# Side-chain replacements in a minibinder for a TIGR03757 protein

The target is a TIGR03757 family integrating conjugative element protein from Pseudomonadota.

Target sequence: MLNPFRTQSGPIRFPSAVASALCVALGLANQATSAAEVTVFTDRSVTLTSADNANVVHLDTAQEIEASLAADLPADPHRAQAIVQGRLQQGGWQLQRALASAWQGVADAWGLSVSTVPAVVVDRRYVIYGESDVARAEARIEAYRRAQP

Starting binder: MNLSKFSEERLDRLIIIFSIQANQIIAVEKNSKDKEAKEKAKEMAPILLSQADTLIKVLEKSDPNLGKKLRKLYEEIKKKFEDRGLI

The two are predicted to dock like this:
């Protein structure tokens, strides 16, 4: 009853970054020289729209690669290790780079205290959850920023 | 997806995968006759360590026991890489 109409209706500031989200004074000079940095944390359960100019981070990729490497392993640890090693070799260094990049994405989301997806983050300070239309999320964050003293 | 819940079971699987990746890098450096393969292994060594270091720092803040477990593996792998000149 109370939760459906109050959740995800507008931008929220990071809980740990409330002061930083409200204190954007240092951004005044820098904003004159660059466009806002937009990052979207997402996974396969979400269909994003208008994301062409955003850095899209897929948080499920690391777990998907991990699951494919660990699928249907035998109980014998030596045989399981050989199978995983073979799968890693088959995927080559591109697979290992993809795994490292995917984990960096998860670490980035955690460092920003992102708790759910989709999460549209602007300038590492403002977040809106639950908005899969990235351009709309950006516009809502921009309207919020302009309303700040 | 709930990023605040990183299970010990998932970390154990990640530890196995990291160990195998590290052993693969070492094995190529040690045994390969292919210069290009050895160069790729040397390129990948710092990348693997950087991946682990980033995750350790995040985990240590949210779940110190899981962070310590991954840091133990990181230090073992780092020493092996240093001993072989991979980093």
């Amino acid at each position: 009853m109370l939760n459906p109409f109050r959740t995800q209706s507008g931008p929220i500031r990071f809980p740990s970054a409330v002061a930083s989200a409200l204190c954007v004074a240092l951004g005044l000079a820098n904003q004159a020289t660059s466009a806002a940095e937009v990052t979207v944390f997402t996974d396969r359960s979400v269909t994003l729209t208008s994301a062409d100019n955003a850095n899209v981070v897929h948080l499920d990729t690391a777990q998907e690669i991990e699951a494919s490497l660990a699928a249907d392993l035998p109980a014998d640890p030596h045989r399981a290790q050989a199978i995983v090693q073979g799968r890693l070799q088959q995927g080559g260094w591109q697979l290992q780079r993809a795994l490292a990049s995917a984990w960096q994405g998860v670490a980035d989301a955690w460092g920003l205290s992102v708790s759910t997806v989709p999460a549209v983050v602007v300038d590492r300070r403002y977040v809106i959850y639950g908005e899969s239309d990235v351009a709309r999320a950006e516009a809502r964050i921009e309207a919020y920023r302009r309303a700040q003293p | 997806m709930n990023l605040s819940k990183f299970s010990e079971e998932r970390l154990d699987r990640l530890i196995i995968i990291f160990s195998i990746q590290a052993n693969q890098i070492i094995a190529v450096e040690k045994n390969s006759k292919d210069k290009e393969a050895k160069e790729k292994a040397k390129e990948m060594a710092p990348i693997l360590l950087s991946q682990a270091d980033t995750l350790i720092k995040v985990l240590e803040k949210s779940d110190p026991n899981l962070g310590k477990k991954l840091r133990k593996l990181y230090e073992e792998i780092k020493k092996k890489f240093e001993d072989r000149g991979l980093i």

All structures and outcomes here are computed, and none is measured experimentally.

## 1. Ile25→Met

Q: Ile25, in the binder's first helix, rests against the target's Trp93. Would you keep the Ile25→Met variant or drop it?

A: Drop it; predicted binding suffers, and the starting design remains the parent sequence, the best so far. The variant has no reliable modelled placement on the target. Flexible methionine may brace the tryptophan less well than branched isoleucine.

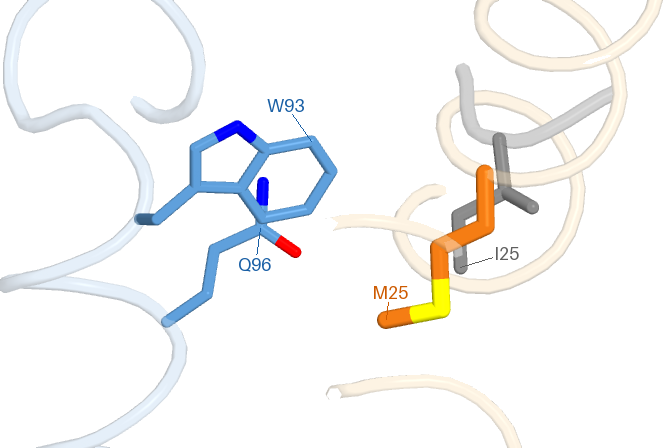
Ile25→Met near target Trp93 and Gln96, with the old side chain gray, the new one orange and target residues blue. Here and below, any dashes link polar atoms that lie close in one sampled model; some don't hold up in repeat predictions, and the text doesn't count them.

## 2. Ile25→Tyr

Q: If the same Ile25, beside target Trp93, became tyrosine, would you call the result a stronger or weaker binder?

A: Stronger, by prediction, and this becomes the parent sequence. Tyr25 keeps the Trp93 contact and also lies against target Gln96, forming a hydrogen bond with it. Binder Gln24 loses touch with Trp93, but a ring paired with a polar hydroxyl seems to suit this mixed surface.

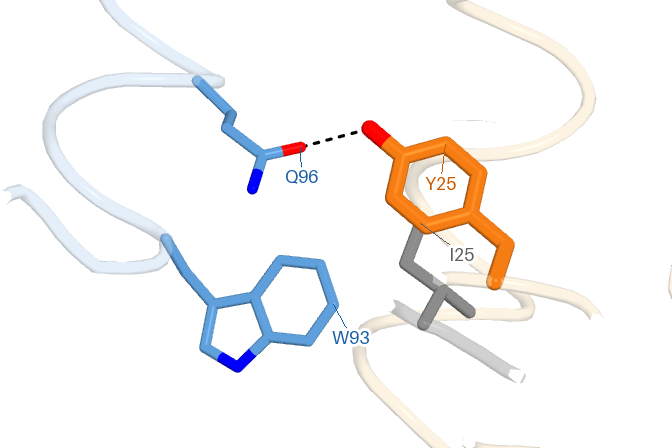
Ile25→Tyr with target Trp93 and Gln96.

## 3. Leu14→Ile, Ile17→Met and Leu55→Phe

Q: In the binder's first helix, Leu14 touches target Glu66 and Trp103, and Ile17 touches target Glu66 and Leu69. Leu55, in its second helix, also meets Trp103. Do Leu14→Ile, Ile17→Met and Leu55→Phe together improve complementarity?

A: No, modelled binding worsens sharply. Ile14 retains only Trp103, Met17 trades its partners for target Val84, and Phe55 adds target Ala107 and Trp110. Binder Phe6, Arg13 and Gln21 lose contacts too. The new shapes may disturb a close fit, though no single replacement can be blamed.

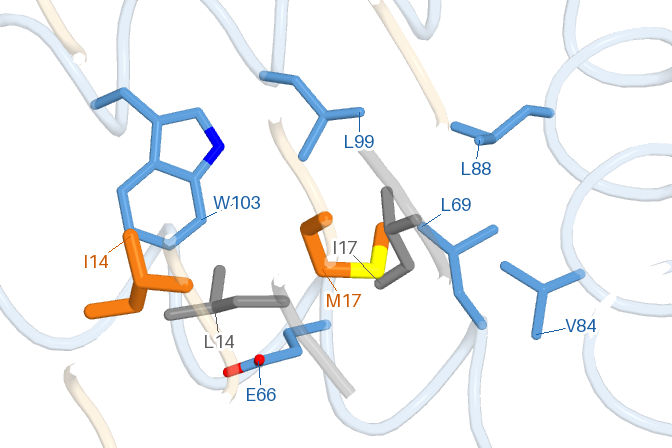
Leu14→Ile and Ile17→Met with target Glu66, Leu69, Val84 and Trp103.

## 4. Gln24→Met

Q: Gln24, in the binder's first helix, hydrogen-bonds to target Gln96. Is binding preserved, improved or reduced following Gln24→Met?

A: Greatly reduced, in the prediction. Met24 settles against target Gln85, Leu88 and Gln89, but it cannot reproduce the amide's hydrogen bond. That polar link is probably worth more than the added packing.

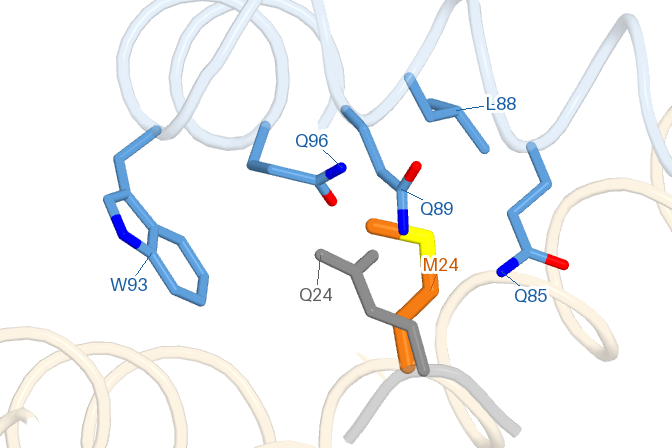
Gln24→Met with target Gln85, Leu88, Gln89 and Gln96.

## 5. Ala41→Ile

Q: Ala41, in the binder's second helix, only grazes target Trp93. Would you expect Ala41→Ile to help the binder engage the target?

A: No, it should hinder engagement severely. The modelled complex is too uncertain to read contacts from. Alanine may occupy a space too tight for a branched side chain.

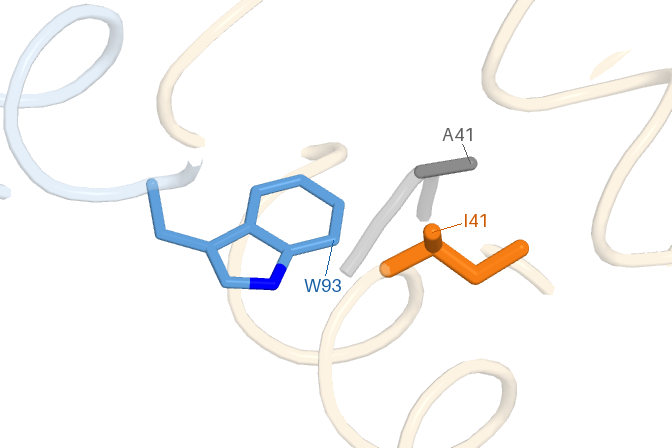
Ala41→Ile beside target Trp93.

## 6. Tyr25→Ser

Q: I'm deciding whether to order Tyr25→Ser. Binder Tyr25 touches target Trp93 and hydrogen-bonds to target Gln96. Does the variant bind better or worse than the parent sequence?

A: Much worse; predicted binding drops, and no dependable arrangement of the complex emerges. Serine keeps a hydroxyl, but presumably lacks the reach to meet Gln96 and the surface to cover Trp93.

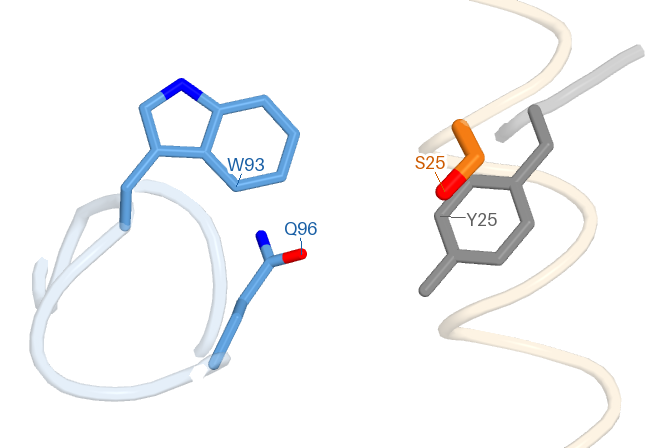
Tyr25→Ser with target Trp93 and Gln96.

## 7. Glu43→Arg

Q: Glu43, in the binder's second helix, forms a salt bridge with target Arg97. Would you keep Glu43→Arg or drop it?

A: Drop it; computed binding suffers badly. The binder's placement becomes uncertain, plausibly because a positive charge now faces Arg97 and repels it.

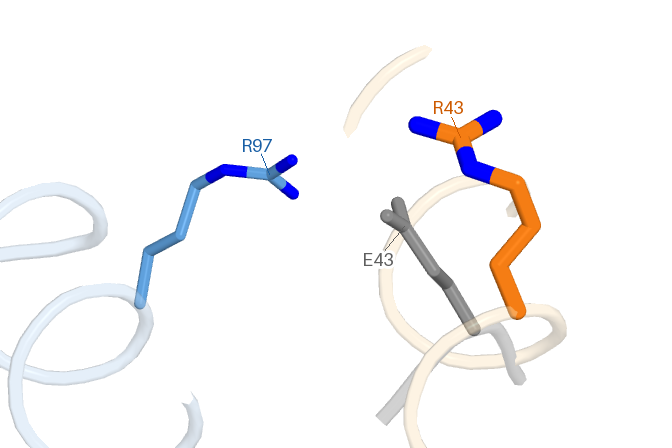
Glu43→Arg near target Arg97.

## 8. Leu14→Phe

Q: Binder Leu14 sits against target Glu66 and Trp103. Would Leu14→Phe give a stronger or weaker binder?

A: Weaker, as modelled. Phe14 holds Trp103 but loses Glu66, as isoleucine did, although binder Thr54 gains a hydrogen bond to target Gln104. Leucine's shape seems better suited to spanning both neighbors.

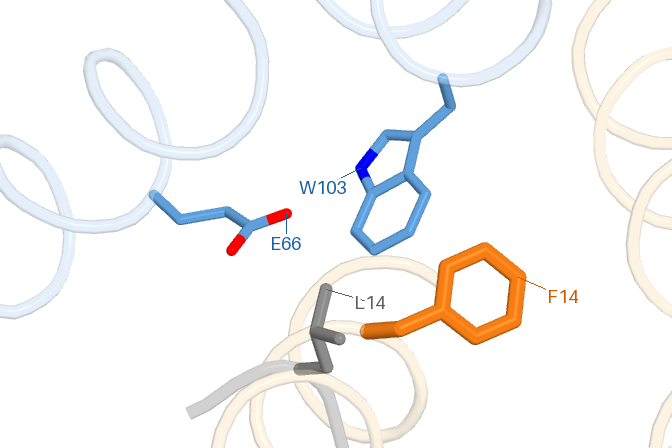
Leu14→Phe with target Glu66 and Trp103.

## 9. Ile20→Val

Q: Ile20, in the binder's first helix, nestles among target Gln81, Val84, Gln85 and Leu88. Does Ile20→Val improve complementarity?

A: Yes, predicted binding improves, and Val20 joins Tyr25 in the parent sequence. Valine touches the same residues, while binder Lys40 ends up near the like-charged target Arg97. These contacts don't explain the gain; perhaps the smaller side chain fits with less strain.

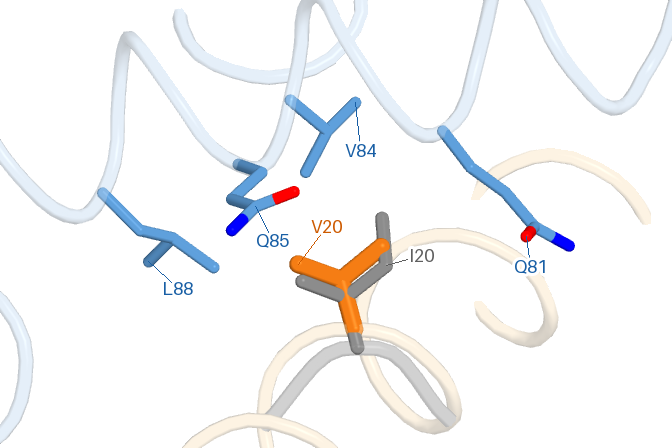
Ile20→Val among target Gln81, Val84, Gln85 and Leu88.

## 10. Ala27→Asp, Ala37→Gln and Lys40→Asn

Q: Ala27, in the binder's first helix, has no consistent target contact. In its second helix, Ala37 brushes target Trp93, and Lys40 lies against Trp93 close to target Arg97. Is binding preserved, improved or reduced following Ala27→Asp, Ala37→Gln and Lys40→Asn?

A: Improved, by prediction, and all three enter the parent sequence. Gln37 leans on Trp93 and hydrogen-bonds to it. Asn40 keeps Trp93 and hydrogen-bonds to Arg97. Asp27 still has no partner, and binder Leu3 loses target Val114 and Ser115. Exchanging charge repulsion for hydrogen bonds is a plausible explanation, but the credit belongs to the set.

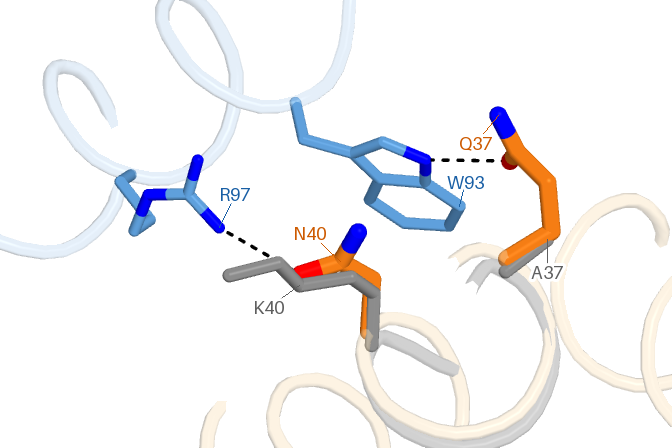
Ala37→Gln and Lys40→Asn with target Trp93 and Arg97.

## 11. Val20→Lys

Q: Binder Val20 contacts target Gln81, Val84, Gln85 and Leu88. Would you expect Val20→Lys to help engagement?

A: No, it should hinder engagement. Lys20 keeps the other partners but loses Leu88. A long, charged side chain is probably a poor match for this partly hydrophobic patch.

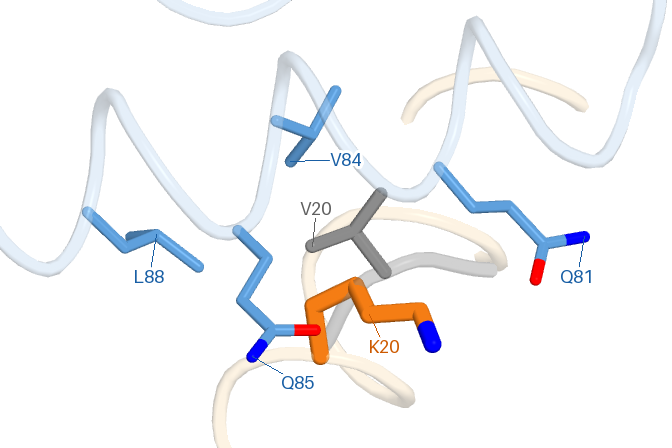
Val20→Lys among target Gln81, Val84, Gln85 and Leu88.

## 12. Phe6→Arg

Q: Phe6, in the binder's N-terminal loop, rests on target Trp103 and Trp110. If I order Phe6→Arg, should I expect better or worse binding than with the parent sequence?

A: Worse; modelled binding drops. Arg6 finds no lasting partner, the binder shifts, and its Met1 and Leu3 both leave target Leu59. The phenyl ring likely anchors the loop against the tryptophans.

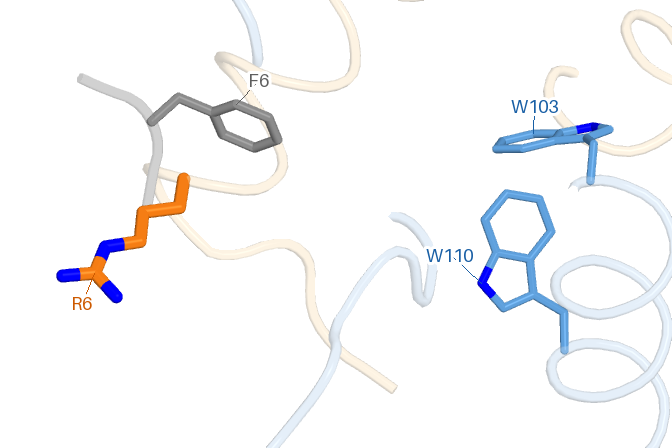
Phe6→Arg with target Trp103 and Trp110.

## 13. Arg10→Leu

Q: Arg10, in the binder's first helix, touches target Gln63 and forms a salt bridge with target Glu66. Would you keep Arg10→Leu or drop it?

A: Drop it; predicted binding suffers. Leu10 contacts target Trp103 instead, while binder Phe6 loses that tryptophan and binder Met1 loses target Asp60. Binder Arg13 takes over the bridge to Glu66, apparently without making up for the disruption.

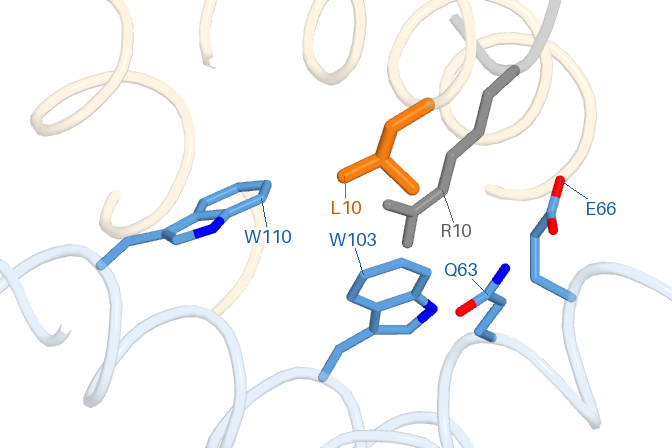
Arg10→Leu with target Gln63, Glu66 and Trp103.

## 14. Ser4→Arg

Q: Ser4, in the binder's N-terminal loop, makes only glancing contact with target Trp110. Would Ser4→Arg give a stronger or weaker binder?

A: Neither; computed binding is comparable, so the parent sequence keeps serine. Arg4 lies along Trp110 and hydrogen-bonds to its backbone. The cost of immobilizing a long side chain on a loop may cancel the benefit.

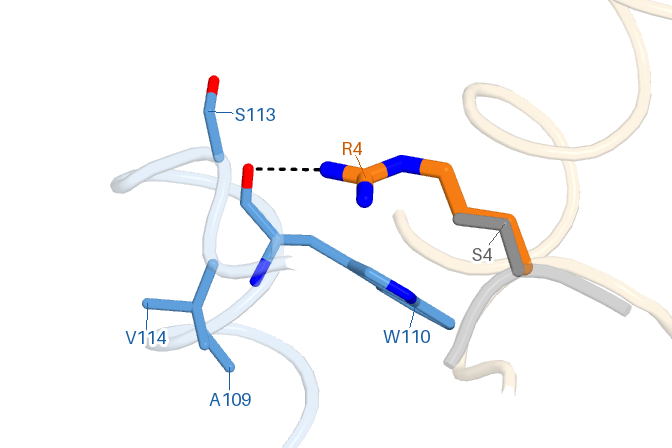
Ser4→Arg with target Ala109, Trp110, Ser113 and Val114.

## 15. Val20→Asn, Tyr25→Trp and Val28→Leu

Q: Along the binder's first helix, Val20 sits in the patch containing target Leu88, Tyr25 touches target Trp93 and hydrogen-bonds to target Gln96, and Val28 skims Trp93. Do Val20→Asn, Tyr25→Trp and Val28→Leu improve complementarity?

A: No, predicted binding worsens greatly. Asn20 gains hydrogen bonding to target Gln81 but loses Leu88. Trp25 keeps its neighbors without the Gln96 hydrogen bond, and Leu28 meets Trp93 more fully. Elsewhere, binder Gln51 loses target Ala100, while binder Leu3 regains target Val114 and Ser115. The losses may outweigh the gains, but the replacements cannot be judged separately.

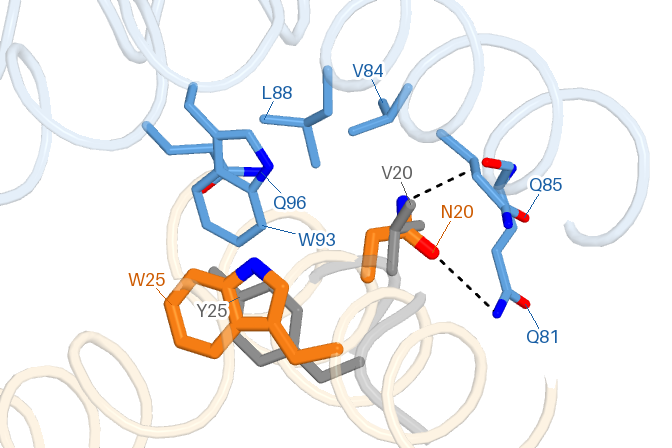
Val20→Asn and Tyr25→Trp with target Gln81, Leu88, Trp93 and Gln96.

## 16. Met1→Phe

Q: Met1, at the tip of the binder's loop, touches target Asp43, Leu59 and Asp60. Is binding preserved, improved or reduced following Met1→Phe?

A: Preserved, as modelled, and the parent sequence stands. Phe1 retains only a faint contact with Asp43, which suggests that the terminal side chain contributes little.

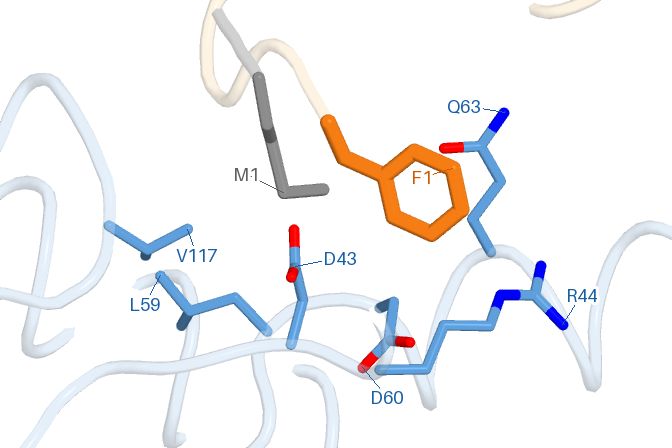
Met1→Phe with target Asp43, Leu59 and Asp60.

## 17. Glu43→Gln

Q: Binder Glu43 still forms its salt bridge with target Arg97. Would you expect Glu43→Gln to help engagement?

A: No, predicted engagement seems unaffected, and glutamate stays. Gln43 makes no persistent target contact, so the bridge appears dispensable. Arginine's earlier penalty therefore probably reflects the added positive charge more than the lost bridge.

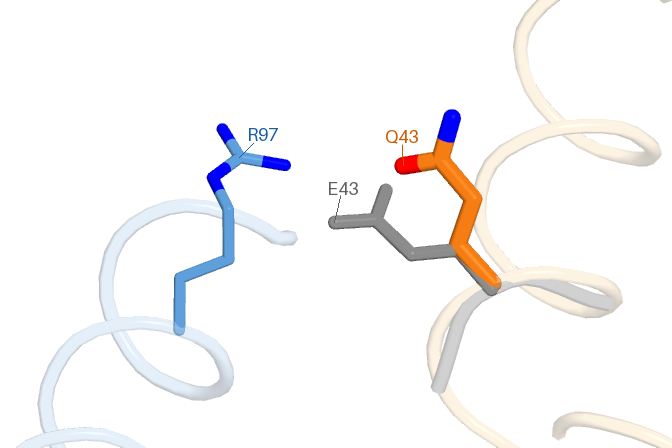
Glu43→Gln near target Arg97.

## What the target wants from a binder

The best design overall is variant 10, carrying Ile20→Val, Ile25→Tyr, Ala27→Asp, Ala37→Gln and Lys40→Asn. It is predicted to bind far better than the starting design, with a confidently modelled interface.

Final binder: MNLSKFSEERLDRLIIIFSVQANQYIDVEKNSKDKEQKENAKEMAPILLSQADTLIKVLEKSDPNLGKKLRKLYEEIKKKFEDRGLI

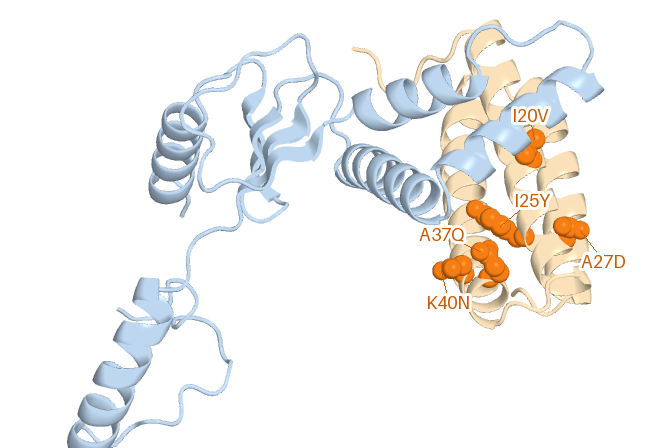
The final complex, with the target pale blue, the binder pale orange and side chains that differ from the start as orange spheres.

Around target Trp93 and Gln96, the predictions favor packing combined with hydrogen bonds: tyrosine at binder position 25, glutamine at 24 and a small alanine at 41. Binder Gln37 and Asn40 fit this theme, although they were tested only together with Asp27. Facing target Arg97, binder position 43 accepts glutamate or glutamine.

The patch at target Val84 and Leu88 favors a compact hydrophobic residue at binder position 20. Target Trp103 and Trp110 favor an aromatic at binder position 6, with leucine at 14 spanning Trp103 and Glu66, and arginine at 10 pairing with that glutamate.

The predictions argue against positive charge near target Arg97, charged replacements at binder positions 6 and 20, extra bulk at 14 or 41, and giving up hydrogen bonds to target Gln96. New contacts alone are a poor guide, since several variants gain them without any predicted benefit.